# Reading a nanobody interface with a DUF2969 protein

The target is a DUF2969 domain-containing protein from Carnobacteriaceae: MSKRNKKSEVMIKETNRNSEDFTELELFVGNEKIGTIQQEKEQAITTINKNGNQAKAKNIDEAINNLIMDYNLHYM

The starting binder is a nanobody of 116 residues: QLQLVESGGGLVQAGGSMRLSCAASGSIEDYLMGWHRQAPGKQRELVAAIVAGRTFYDDSVKGRFTISRDNTKNTVYLQMNSLKVEDTAVYYCARYGSTDGPYDYWGQGTQVTVSS

Modelled complex:
């Protein structure tokens, strides 16, 4: 497989579950979903990695970084 | 390469308002865009972020600052109301770019100075 990839762009899209009180975002590298971010109202942010494992993040930066780091360590 | 250019900073009295703009040389749709700030002697901190139709704010600015964007102009805005002296900082626009880490693309910053 790839032993040294070119830098890949990460795109972020809303899902159809978004509402006034619920945010759900999916992170993609190409067509591959690498994780999900959820937040109910202003509560702590939950990340869900490719395996379905959940974790908490204190802000959106931490959430995205954690999912990217998890992707890099396990799936690259 | 994506370029980001901030504008709109300057001197403003406490209680006043100011609007920052961040013009991008390419598309910002489908990417997280953020405003960060760095006060003298402090670490750079996220102020607000926008991705798709969702916004995120640091608690210190919630209710006072509003992030928005215009995808047809590839521009992100930060409306700052009820400014306080502690909002004094250099404000940076950034785009989350790649698998190498959080924000890969940064502007050069625009100074905001709030006087009492």
């Amino acid at each position: 497989m790839s032993k040294r990839n070119k830098k890949s762009e990460v795109m972020i899209k809303e899902t159809n579950r978004n509402s006034e009180d619920f945010t759900e975002l999916e992170l993609f590298v190409g067509n591959e979903k690498i994780g999900t971010i959820q937040q109910e109202k202003e509560q702590a942010i939950t990340t869900i990695n490719k395996n379905g494992n959940q974790a908490k993040a204190k802000n959106i930066d931490e959430a995205i970084n954690n999912l990217i780091m998890d992707y890099n360590l396990h799936y690259m | 390469q994506l370029q980001l250019v901030e504008s709109g900073g300057g001197l403003v009295q406490a209680g006043g308002s100011m609007r920052l703009s961040c013009a991008a040389s390419g598309s910002i749709e489908d990417y997280l865009m953020g405003w960060h700030r760095q006060a003298p002697g402090k670490q750079r901190e996220l102020v607000a972020a926008i991705v798709a139709g969702r916004t995120f704010y640091d608690d210190s600015v919630k209710g006072r600052f509003t992030i928005s964007r215009d995808n047809t102009k590839n521009t992100v805005y930060l409306q700052m109301n009820s400014l306080k002296v502690e909002d004094t900082a250099v404000y940076y626009c950034a785009r989350y770019g790649s698998t190498d880490g959080p924000y890969d693309y940064w502007g050069q910053g625009t100074q905001v100075t709030v006087s009492s």

The site spans target strands carrying V10, I12 and L25, a helix carrying I60, D61 and I64, and neighbouring loops. The nanobody meets it with its three binding loops, CDR1 to CDR3, and part of its framework. Numbering runs sequentially along each chain and follows no antibody scheme.

All structures and binding changes here are a computational model's predictions, not laboratory observations. Each round alters the current lead, the best design up to that point.

## CDR2, from the strands to the helix

Round 1 makes the change G53Y, at a glycine whose backbone hydrogen-bonds to target E14. The prediction is that it leaves the binder about as potent as the starting design, which remains the current lead. The tyrosine only grazes E14 and the backbone bond disappears, so the ring seems to offer no net gain.

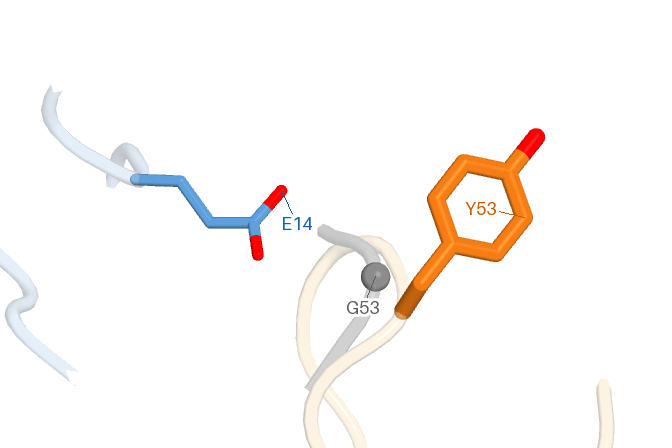
G53Y beside target E14, with the old side chain in gray, the new one in orange and target residues in blue. Here and below, any dashes link polar atoms that lie close in one sampled model; only those that persist from model to model count as bonds in the text.

Round 2 tries A49L, where the alanine lightly brushes target I60. The variant shows reduced predicted binding and is set aside. Leucine rests against I60, but binder L32 loses its contact there, and binder D30 loses its salt bridge to target K13. The added bulk probably displaces a neighbour.

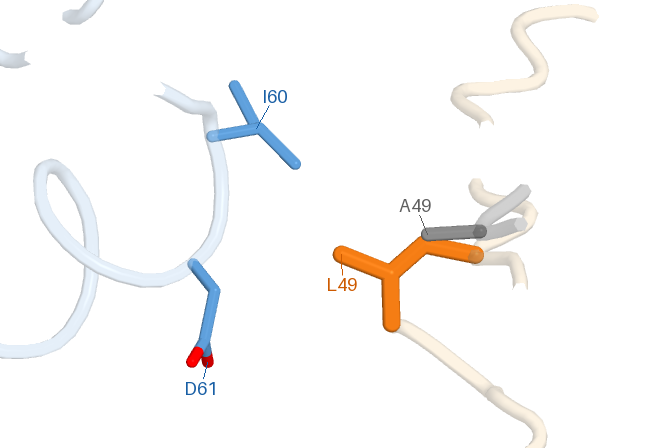
A49L with target I60 and D61.

Round 3 brings A52G, removing a methyl group that lies against target E14. From what the model says, this likely enhances binding, and the variant becomes the current lead. Glycine hardly reaches E14, so the contacts do not explain the gain. Its backbone freedom may let the loop turn more comfortably.

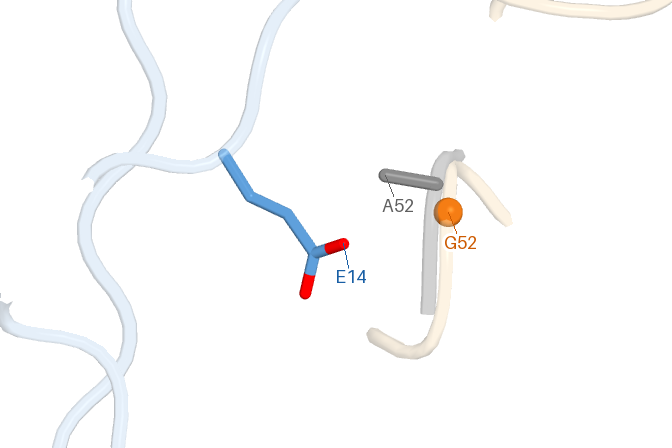
A52G next to target E14.

Round 4 tests F56N, replacing a ring that sits against target L25, I45 and I60. This is predicted to render the binder far less potent than the current lead. Asparagine merely skims target N59, I60 and D61, while binder L32, V51 and R54 each lose a contact. A small polar amide is presumably a poor cover for this hydrophobic patch.

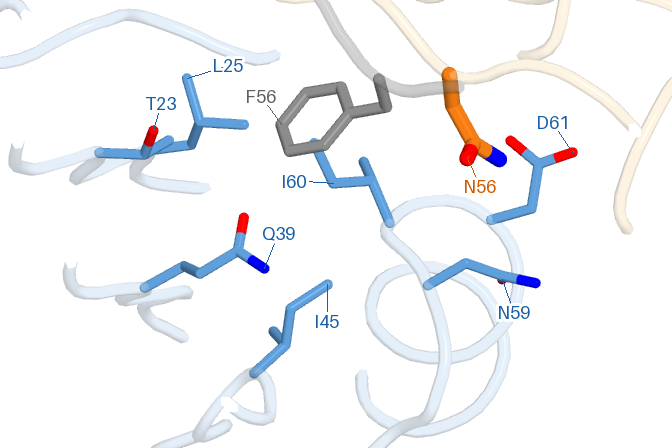
F56N among target residues including L25, I45 and I60.

Round 5 returns to the alanine at the edge of target I60 with A49Y. The variant shows greatly reduced binding in the model, so alanine stays. Tyrosine contacts I60 and hydrogen-bonds to target D61, yet binder F56 comes away from target L25 and I45, and binder L46 from D61. Both larger residues tried here appear to make their contacts at their neighbours' expense.

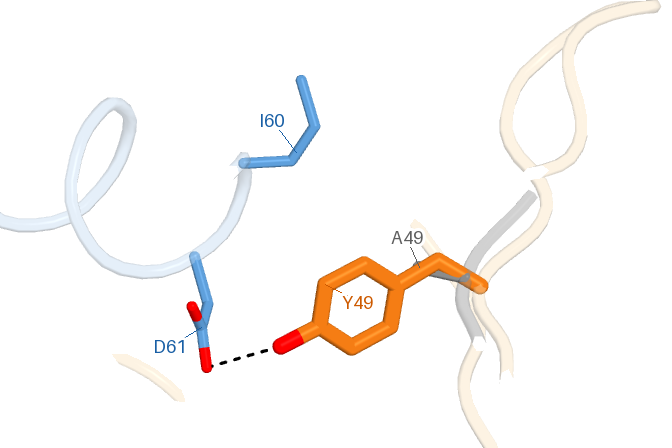
A49Y with target I60 and D61.

## CDR3 and the loops beside it

Round 6 makes Y96L, where the tyrosine leans on D61 and I64 of the target helix. According to the model, this likely strengthens binding, and the change joins A52G in the current lead. Leucine keeps I64 and also reaches target V10, M11 and I12. Its branched, nonpolar side chain seems to suit the space between strand and helix.

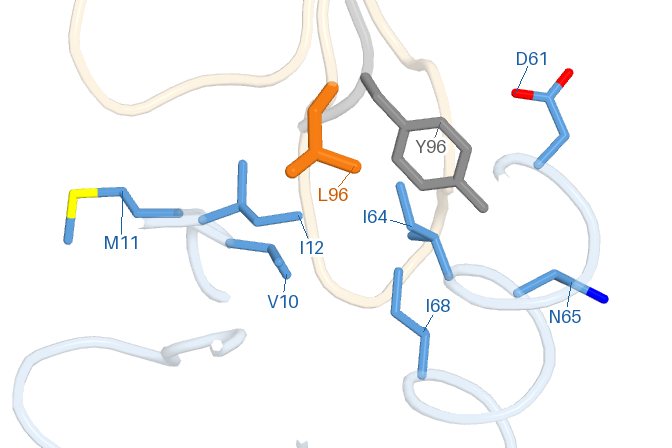
Y96L among target residues including V10, M11, I12 and I64.

Round 7 combines R54Y, G101Y and Y103N. The arginine hydrogen-bonds to target N18, T23 and the S19 backbone, the glycine grazes target N65, and the tyrosine hydrogen-bonds to target D61. Together the changes are expected to make the binder far less potent, and none is kept.

Binder Y54 now meets target T23, L25, Q39 and I60, Y101 lies against target N65 and M69, and N103 makes a backbone hydrogen bond to target K7. Losing the earlier hydrogen bonds plausibly outweighs these gains, although this round cannot apportion the blame.

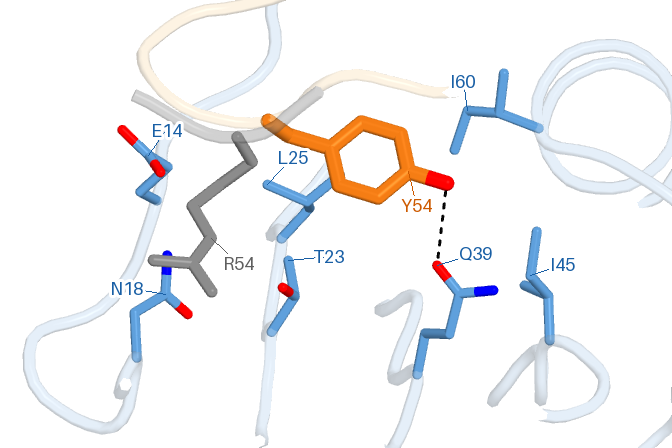
R54Y with target residues including N18, T23, L25, Q39 and I60.

Round 8 tries S98E, at a serine resting against target K7. The variant shows essentially unchanged predicted binding, and the current lead stands. Glutamate adds a salt bridge to K7, while binder L96 loses touch with target M11. A charge pair on a loop may barely repay the cost of shedding water.

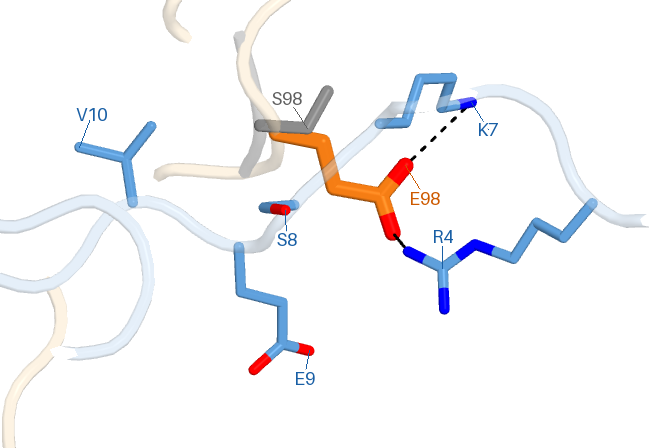
S98E near target R4, K7, S8, E9 and V10.

## CDR1 and CDR2 along the strands

Round 9 combines D30N, Y31T and V51A. The aspartate pairs backbone to backbone with target I12, the tyrosine contacts target M11 and hydrogen-bonds to E9, and the valine touches target I12 and L25. The model suggests that the combination enhances binding, and all three changes enter the current lead.

Binder N30 keeps the backbone bond and lies against target K13, T31 only brushes I12, and A51 retains L25. Binder R54 gains contact with L25, and F56 with target T23. Smaller side chains may let CDR2 settle closer, but no single change can take the credit.

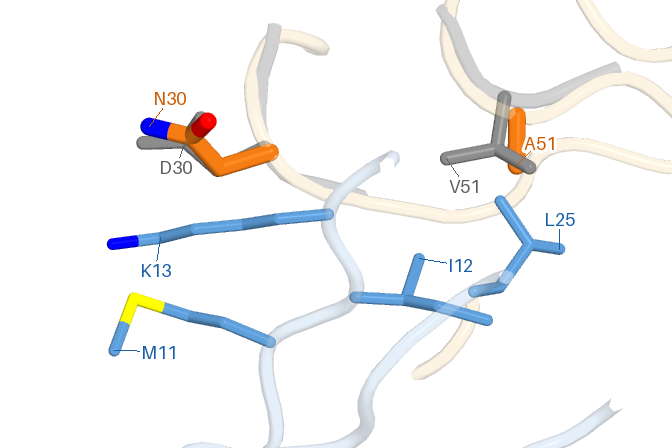
V51A and D30N with target M11, I12, K13 and L25.

Round 10 tests F56Y, adding a hydroxyl to the ring that now contacts target T23, L25, I45 and I60. By prediction, this leaves the binder far less potent than the current lead. Tyrosine keeps all those contacts except T23, a small difference for so large a drop. A likely cost is burying the hydroxyl without a hydrogen-bond partner.

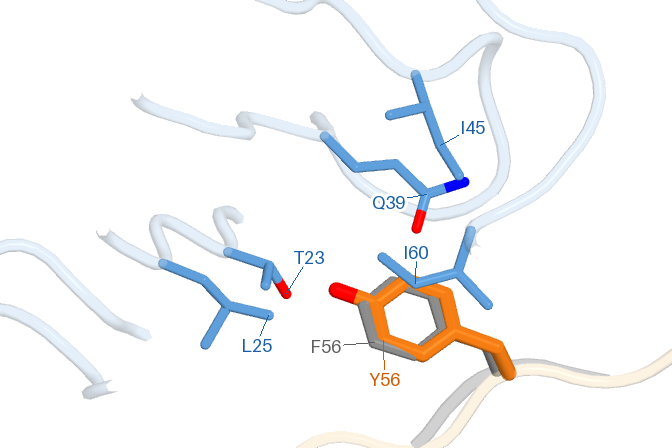
F56Y among target T23, L25, Q39, I45 and I60.

Round 11 makes T31D, at a threonine in faint contact with target I12. The variant shows weaker computed binding and is dropped. Aspartate finds no stable partner, binder N30 loses both its backbone bond to I12 and its contact with target K13, and binder L32 trades target I60 for I12. The new charge may pull CDR1 out of alignment with the strand.

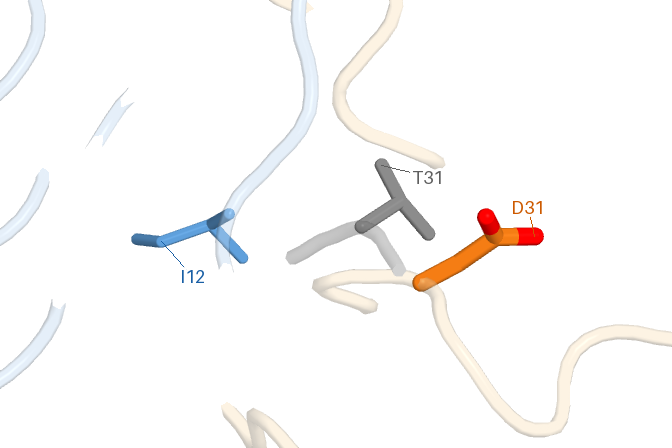
T31D beside target I12.

## The polar contacts

Round 12 tries Y103R, replacing a tyrosine that lies against target D61 and hydrogen-bonds to it. From what the model says, this likely diminishes binding, so tyrosine stays. Arginine forms a salt bridge with D61, and contacts shift elsewhere: binder T31 and R95 gain some, while N30, R54 and L96 lose some. Complementary charge apparently does not replace the fit of the ring.

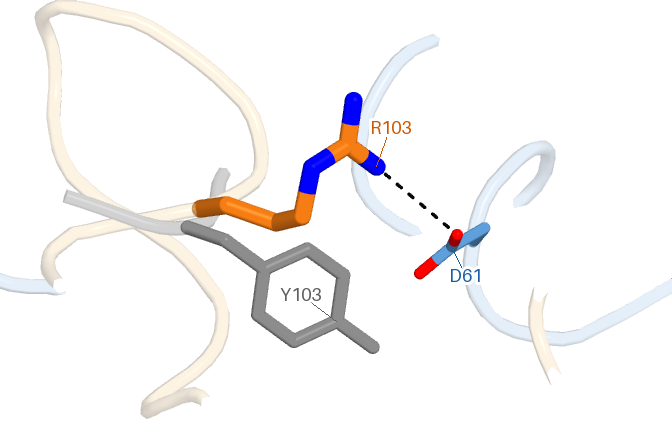
Y103R beside target D61.

Round 13 revisits the serine against target K7 with S98Y. The binder is predicted to be about as potent as the current lead, which is retained. Tyrosine spreads across target K7, S8 and E9, but binder D104 loses its salt bridge to K7. As with glutamate here, gains and losses may cancel.

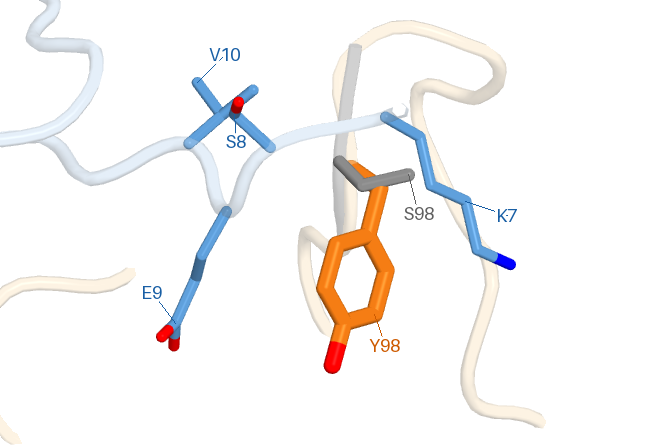
S98Y alongside target K7, S8, E9 and V10.

Round 14 takes R54Y alone. The arginine contacts target E14 and L25, and hydrogen-bonds to target N18, T23 and the backbones of S19 and F22. The variant shows sharply reduced binding in the model and is not kept. Tyrosine touches E14 and T23 but makes none of those bonds, probably because one hydroxyl on a rigid ring cannot mimic arginine's several donors. This change could account for much of the loss in round 7.

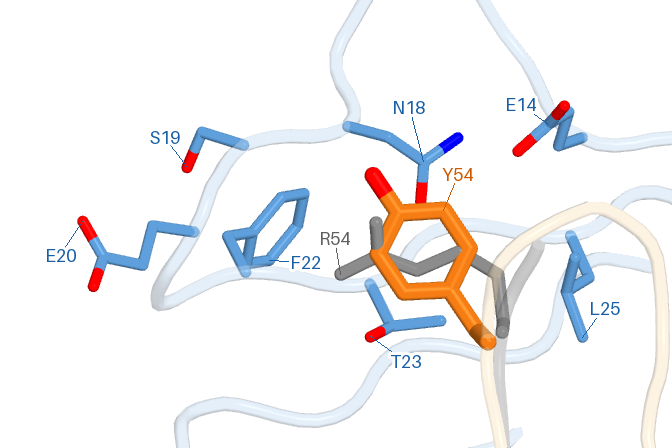
R54Y with target residues including E14, N18, S19, F22 and T23.

## Between strand and helix

Round 15 makes L96Y, putting tyrosine back where leucine spans target V10, M11, I12 and I64. The model indicates that this likely weakens binding greatly, and leucine stays. Tyrosine keeps I64 and hydrogen-bonds to the backbone of target D61, but gives up the strand. This agrees with round 6 and suggests that bridging both surfaces matters more than an extra hydrogen bond.

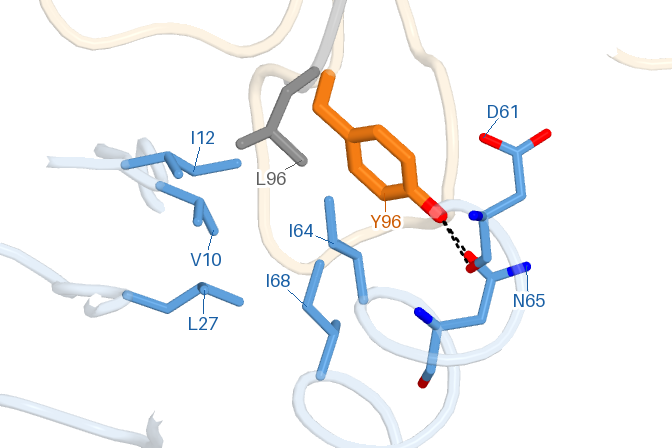
L96Y among target residues including V10, I12, D61 and I64.

Round 16 combines G53N, L96F and G101F. Beforehand, G53 bonds through its backbone to target E14, L96 bridges strand and helix, and G101 skims target I68. The set is expected to render the binder less potent, and the current lead stands. N53 keeps the backbone bond, F96 holds only target I64, and F101 just brushes target N65 and I68. Phenylalanine at 96 misses the strand as tyrosine does, a plausible cause that this combination cannot isolate.

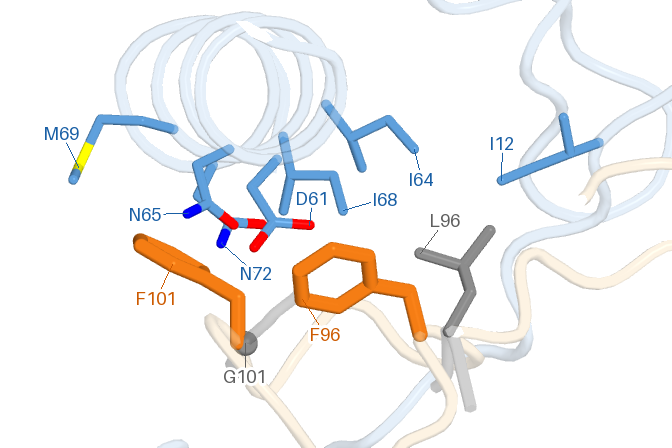
L96F and G101F with target residues including I12, I64, N65 and I68.

## The whole interface

The best design overall is the lead from round 9, carrying D30N, Y31T, V51A, A52G and Y96L. It is predicted to bind far better than the start, and its interface is modelled with confidence.

Its sequence is: QLQLVESGGGLVQAGGSMRLSCAASGSIENTLMGWHRQAPGKQRELVAAIAGGRTFYDDSVKGRFTISRDNTKNTVYLQMNSLKVEDTAVYYCARLGSTDGPYDYWGQGTQVTVSS

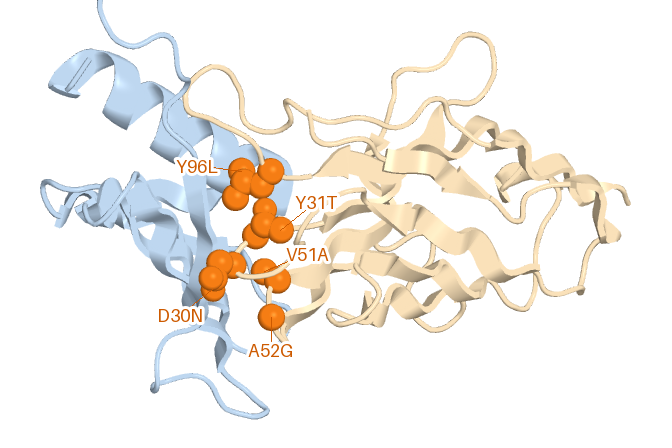
The whole final complex, with the target in pale blue, the binder in pale orange and side chains that differ from the start as orange spheres.

The predictions favor a nonpolar core: phenylalanine at binder position 56 over target L25, I45 and I60, and leucine at 96 between the target strand and I64. Around it they favor arginine at 54, bonding to the target from N18 to T23, and tyrosine at 103 against target D61. Backbone bonds from binder N30, G97 and T99 to target I12, V10 and S8 also appear worth preserving.

Small residues are preferred nearby, with alanine at binder position 49 and glycine at 52, while N30, T31 and A51 are supported as a group. Position 98 accepts glutamate or tyrosine without predicted benefit. The predictions argue against bulk at 49, polar groups at 56, aromatic rings at 96, tyrosine at 54, aspartate at 31 and arginine at 103, even where the new residue makes an attractive contact of its own.